# Side-chain chemistry of a nanobody against a LuxR-type domain

A binder for a small helical surface rich in polar side chains must replace the water it displaces with well-placed hydrogen bonds, while finding enough nonpolar contact to hold its position. The surface here belonged to an HTH luxR-type domain-containing protein from Bacillales. All structures and binding effects described were computed, and none has been checked by experiment.

Target sequence: MKSDGKEYGLTKRELEILNLLSQGIRYKTIASKLYLSNGTVRNYASTLYDKLEVKNQEEAVQKARDTGLLS

Starting nanobody: QVQLQESGGGLVQPGGSLRLSCAASGSISSIDAVGWYRQAPGKQREPVAISFPGGNTDYAEPVKGRFTISRDNAQNKVYLQMNSLKPEDTAVYYCWLDDYRTYSDSWGQGTQVTVSS

Modelled complex:
């Protein structure tokens, strides 16, 4: 079941980063793909973890899978 | 639809300071990311400073220690204090909002900053 993340308050960029993290793509590669700094990607990740009410990447990916946030 | 309007750009000598302001026509949510991008002649638009929910910030390496972003969600304003300006800071500076309600980003029209002796 797929969701666009609005019910968690995710922005478009936050959902995009979540999808890349779920594919196992490292922060440095995400930063390069999106023309962002590593610090910016870390801050996005921290923000989306807070919105999903999880503590880390592993929990975020699992919650996204369970709730249908992943494409 | 939130509209963004920058002000405070201009011509300044190296070592000088400018303060950019961005006024939003609607509310800036506490869970939005807001910030500033710039585009120098012949270069891609790049992030300069981003303010995240919860108060975390990130700066591009060339501006760290010289630029400071701040946001006032109650007044729907974002600021960029630029100190110790260098010729390589010359660019059009854009206010930017990652708006969760519209599931899109919003951009201002840009304000020119020129650092030249």

Residues are numbered sequentially along each chain, without an antibody scheme. Every swap was made in the nanobody, and each trial was compared with the running best, initially a design that could not be placed reliably on the target.

## The CDR2 and CDR3 loops

In trial 1, T57I + D98T + Y100S was predicted to diminish binding. The swaps removed a hydroxyl from CDR2 and a charge and a ring from CDR3, but neither design had a trustworthy pose, so contacts offered no explanation.

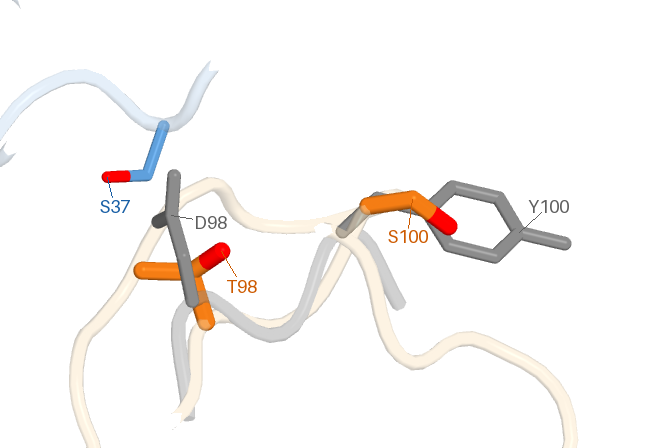
D98T and Y100S near target Ser37, with the old binder laid onto the new pose; close-ups show old side chains in gray, new ones in orange and target residues in blue. Each close-up shows one of several predicted models, with close polar atoms joined by dashes; the text follows the consensus of the predictions, so the two can differ.

Trial 2, F52R + Y100W, also diminished predicted binding. A cation in CDR2 and a larger ring in CDR3 left the placement unresolved.

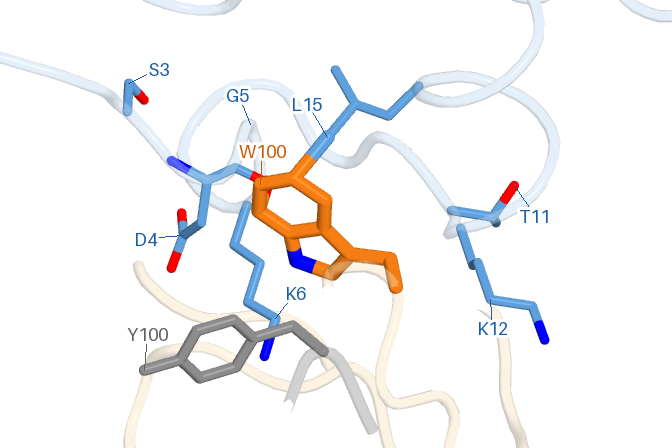
Y100W near target Lys6, Thr11 and Lys12, with the old binder laid onto the new pose.

N56K + D98E, in trial 3, was predicted to boost binding and became the running best. A defined pose emerged, with Lys56 of CDR2 against the target's helical Asn43 and Ser46. In CDR3, Glu98 hydrogen-bonded to target Thr11 and Tyr44 and touched Arg13. Glutamate's extra methylene may have brought its carboxylate within reach of both hydroxyls, although neither swap was tested alone.

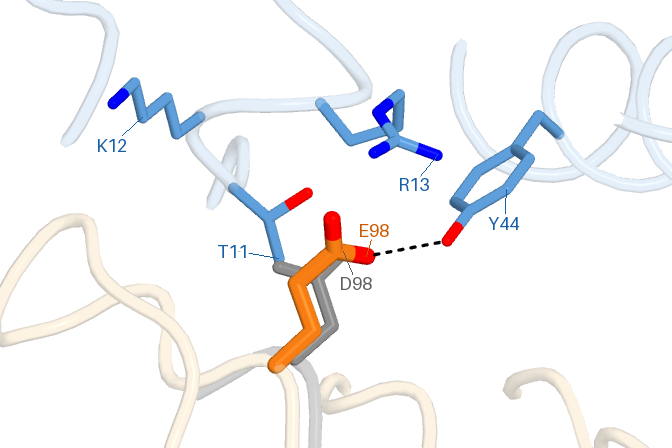
D98E beside target Thr11, Arg13 and Tyr44.

With K56L + D58T in trial 4, predicted binding diminished sharply and the pose became uncertain. Besides Lys56, this removed Asp58, which had hydrogen-bonded to target Ser37 and Thr40. Less polar replacements may have suited this hydroxyl-rich stretch poorly.

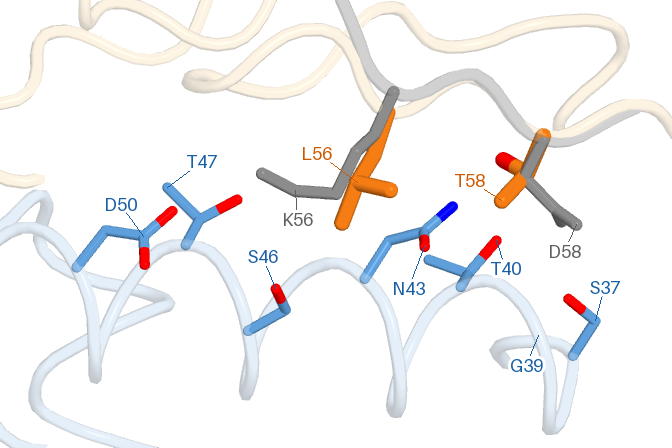
K56L and D58T laid onto the earlier pose, near target Ser37, Thr40, Asn43 and Ser46.

## Around the target's Gly9–Thr11 loop

Trial 5, I31K + D99S + Y100F, was predicted to diminish binding greatly. The binder's Ile31, in CDR1, had touched target Gly9, while its Tyr100 had covered Gly9 and Thr11. No reliable placement remained to show which change mattered.

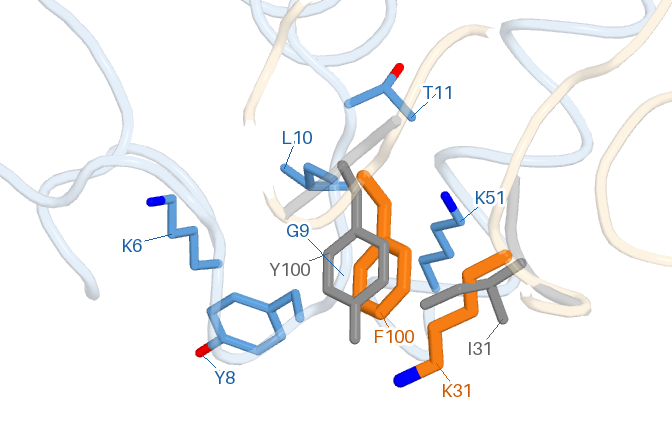
I31K and Y100F laid onto the earlier pose, near target Gly9, Thr11 and Lys51.

D99S + Y100F, in trial 6, likewise diminished predicted binding greatly. The pose was lost even with Ile31 intact, and although the binder's Asp99 had made no consistent target contact.

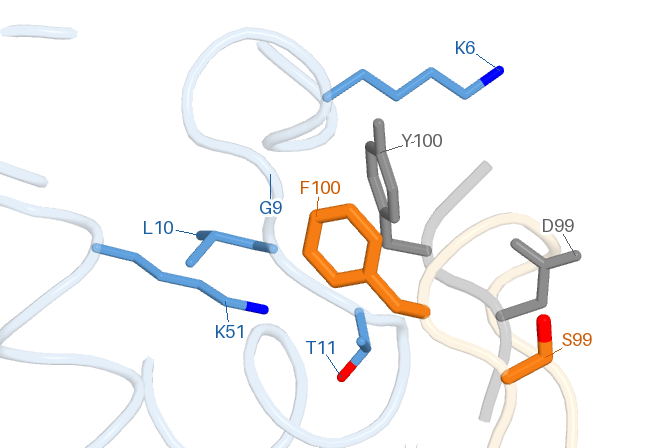
D99S and Y100F near target Gly9, Leu10 and Thr11.

Binding was again predicted to diminish steeply with Y100F + D105E in trial 7, which also lacked a dependable pose. The binder's Asp105 had no lasting contact either. Suspicion fell on the shared Y100F, though the contacts showed no hydrogen bond for the missing hydroxyl.

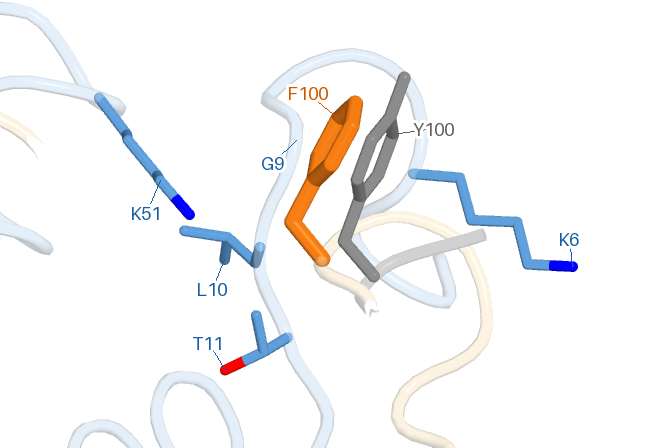
Y100F laid onto the earlier pose, near target Gly9 and Thr11.

In trial 8, A33N + Y100F was predicted to boost binding greatly, and both swaps were carried forward. Ala33 of CDR1 had made no regular contact, whereas Asn33 hydrogen-bonded to target Glu14, a natural acceptor for an amide. Phe100 covered target Gly9 and Thr11 as tyrosine had. Elsewhere, the binder's Lys56 gained target Thr47 and its Phe52 lost Thr40. The new bond plausibly steadied the interface, making phenylalanine acceptable in this setting.

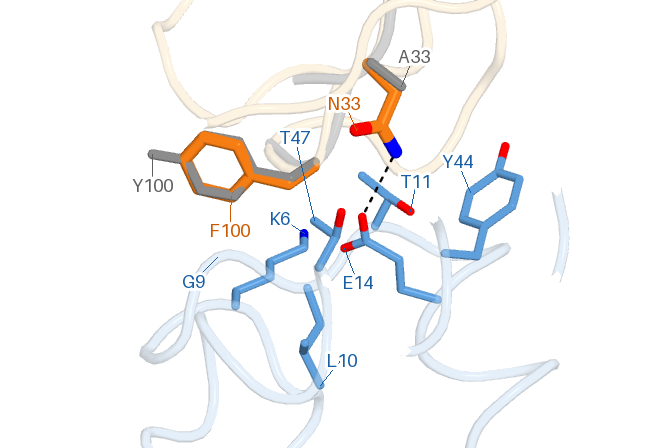
A33N and Y100F near target Gly9, Thr11 and Glu14.

Trial 9, K56L + F100Y, diminished predicted binding. The restored tyrosine met the same target residues, but Leu56 only grazed the helix and could not keep lysine's salt bridge with target Asp50. The binder's Asp58 also lost its bond to the target's Thr40 backbone. Either loss might have contributed.

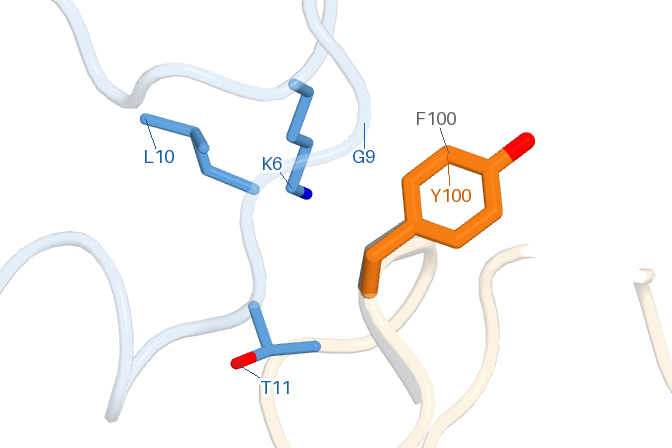
F100Y beside target Gly9 and Thr11.

## The face formed by target Asn43 and Tyr44

F52M + K56Y + Y103V, in trial 10, was predicted to diminish binding severely and left no credible pose. Phe52 of CDR2 had rested on target Asn43 and Tyr44, while Tyr103 of CDR3 had bonded to the target's Asp4 backbone and touched Lys6, Thr11 and Lys12. With the salt bridge removed too, no single cause could be assigned.

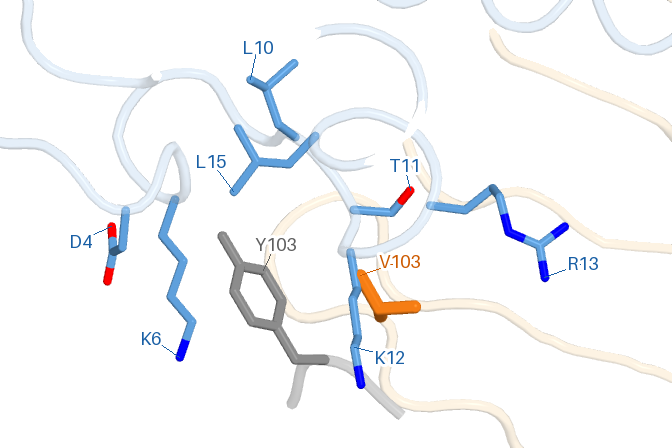
Y103V laid onto the earlier pose, near target Asp4, Lys6 and Lys12.

Predicted binding also diminished greatly in trial 11, with F52M + T57Q, and placement was again uncertain. The binder's Thr57 had bonded to target Asn43 through its backbone, which glutamine could in principle also do. Replacing a flat ring with flexible methionine was therefore the likelier cause.

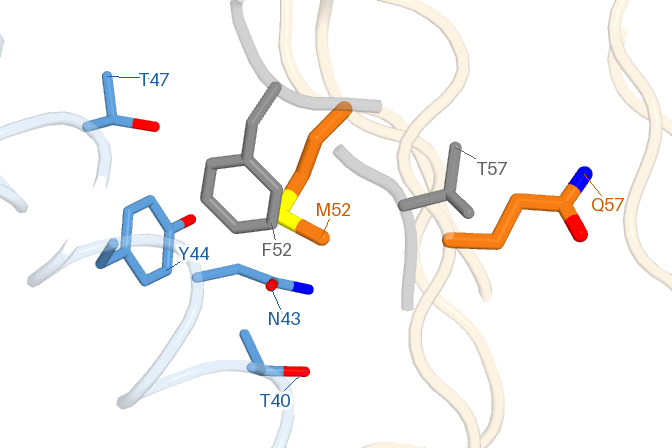
F52M and T57Q near target Asn43 and Tyr44.

For F52I + R101F in trial 12, binding was predicted to diminish greatly. The pose dissolved, and with it the bond from the binder's Arg101 backbone to target Lys6. Branched isoleucine may have been another poor substitute for the ring, though the lost arginine could also have mattered.

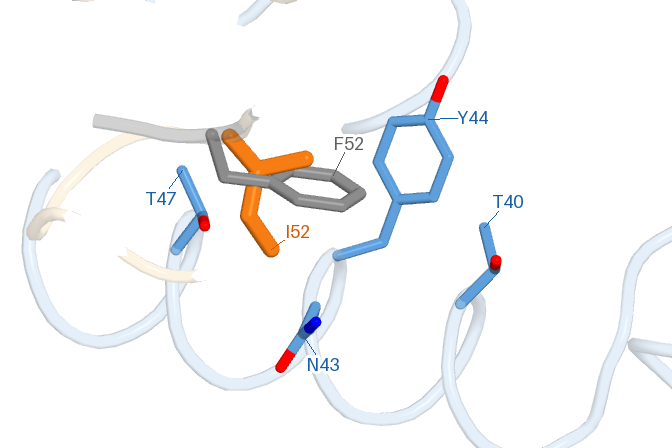
F52I laid onto the earlier pose, beside target Asn43 and Tyr44.

## The edge near target Gly9 and Lys51

Trial 13, I31K + D99S + T102Y, was predicted to boost binding and became the running best. Lys31 kept isoleucine's backbone bond to target Lys51 and now lay against that residue instead of Gly9. Ser99 only brushed target Thr11, Tyr102 made no persistent contact, and the binder's Asp58 lost its bond to the target's Thr40 backbone. These changes did not clearly explain the gain. Two of the swaps had appeared in trial 5, so their value probably depended on the surrounding sequence.

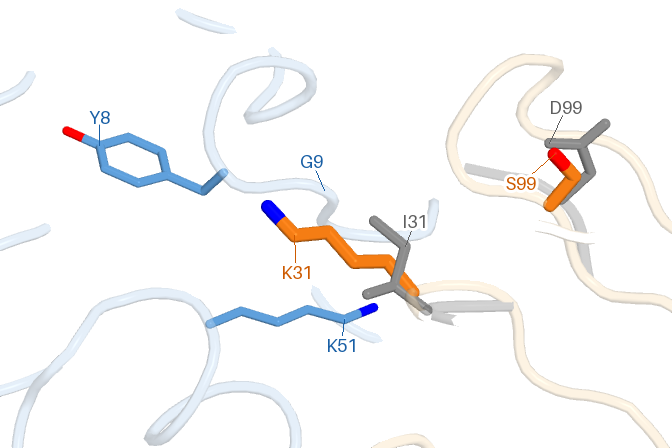
I31K and D99S with target Tyr8, Gly9 and Lys51.

In trial 14, F52L + F100H greatly diminished predicted binding. Leu52 still met target Asn43 and Tyr44, while the smaller, more polar His100 kept Gly9 but lost Thr11. The binder's Lys56 traded target Thr47 for Asn43, and its Glu98 gained a bond to the target's Arg13 backbone. Reaching similar neighbours apparently did not replace the fit of the two phenyl rings.

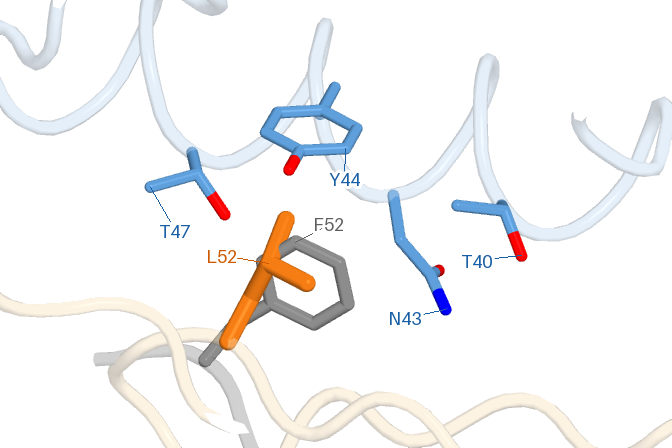
F52L beside target Asn43 and Tyr44.

## Along the target's Gly39–Asp50 helix

K56N + D58N, in trial 15, was predicted to diminish binding. Asn58 exchanged aspartate's hydrogen bond to target Thr40 for bonds to Asn43 and the Gly39 backbone. The short, neutral Asn56 touched only target Asn43, giving up Ser46, Thr47 and the Asp50 salt bridge, a possible source of the decline.

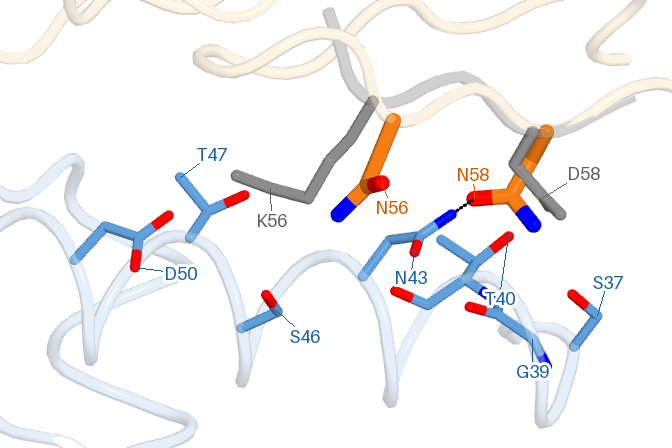
K56N and D58N along target Gly39, Thr40, Asn43 and Asp50.

Trial 16, K56T + T57N, left predicted binding essentially unchanged and was not retained. Both the salt bridge and the binder's backbone bond from position 57 disappeared, and its Phe100 traded target Thr11 for Lys6. However, the binder's Phe52 reached target Thr47 and its Asp58 bonded to Asn43. These gains may have compensated, suggesting that the salt bridge was dispensable.

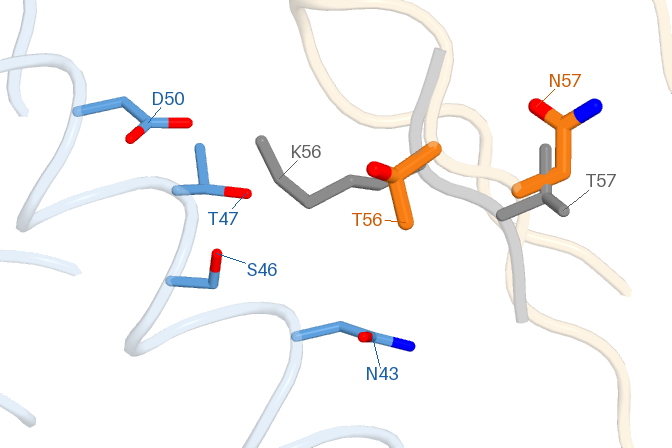
K56T and T57N near target Asn43, Ser46, Thr47 and Asp50.

In trial 17, D58Q + Y103D was predicted to boost binding and was kept. The longer Gln58 lay along target Gly39 and Thr40, hydrogen-bonding to Asn43 instead of Thr40. Asp103 gave up tyrosine's contacts with target Lys6 and Lys12 but bonded to Lys12 through its own backbone, while the binder's Phe100 lost Thr11. An acid may have suited the nearby lysines, although no salt bridge appeared and the two swaps were not separated.

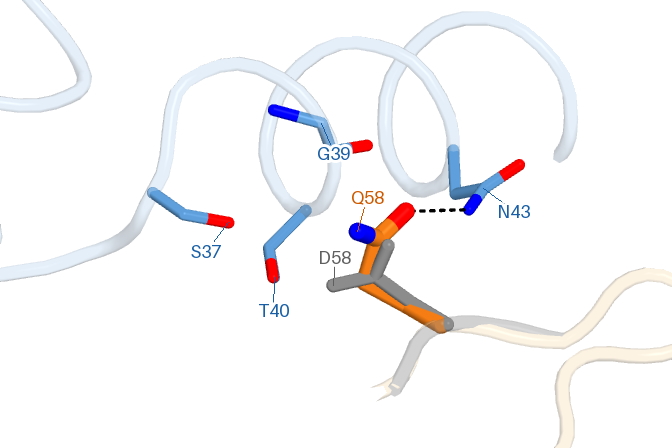
D58Q beside target Gly39, Thr40 and Asn43.

## What the target wants from a binder

The best design overall came from trial 17 and carried I31K + A33N + N56K + D58Q + D98E + D99S + Y100F + T102Y + Y103D. It had a well-defined modelled interface and was predicted to bind far better than the starting nanobody.

Final nanobody: QVQLQESGGGLVQPGGSLRLSCAASGSISSKDNVGWYRQAPGKQREPVAISFPGGKTQYAEPVKGRFTISRDNAQNKVYLQMNSLKPEDTAVYYCWLESFRYDSDSWGQGTQVTVSS

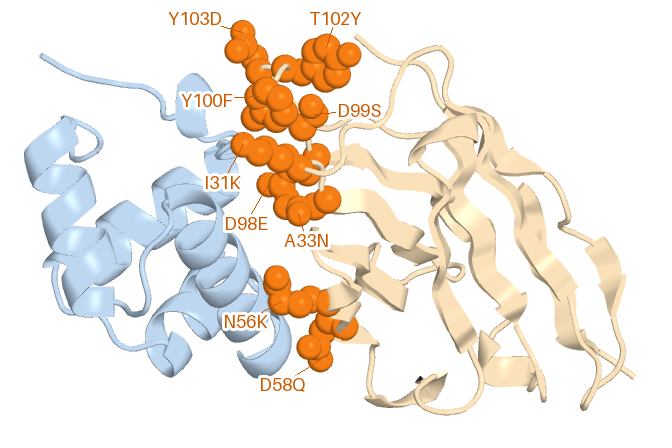
The final complex, with the target pale blue, the binder pale orange and side chains that differ from the start as orange spheres.

The predictions favored polar anchors on either side of the site: binder Glu98 accepting hydrogen bonds from target Thr11 and Tyr44, Asn33 donating one to Glu14, and Gln58 pairing with Asn43. They also favored two phenyl rings, binder Phe52 against target Asn43 and Tyr44, and Phe100 over Gly9 and Leu10, the latter only once Asn33 was present.

Around this core, binder Pro53 met target Thr47, and Lys56 supplied a useful but apparently replaceable salt bridge to Asp50. Binder Lys31 bonded to the target's Tyr8 backbone, and the backbones of binder positions 31, 57 and 103 bonded to target Lys51, Asn43 and Lys12, respectively.

The predictions disfavored every design that replaced the binder's Phe52, as well as those with leucine, tyrosine or a return to asparagine at position 56, or with serine, tryptophan or histidine at position 100. Because swaps were always tested in combination, these preferences remained inferences tied to their surrounding sequence.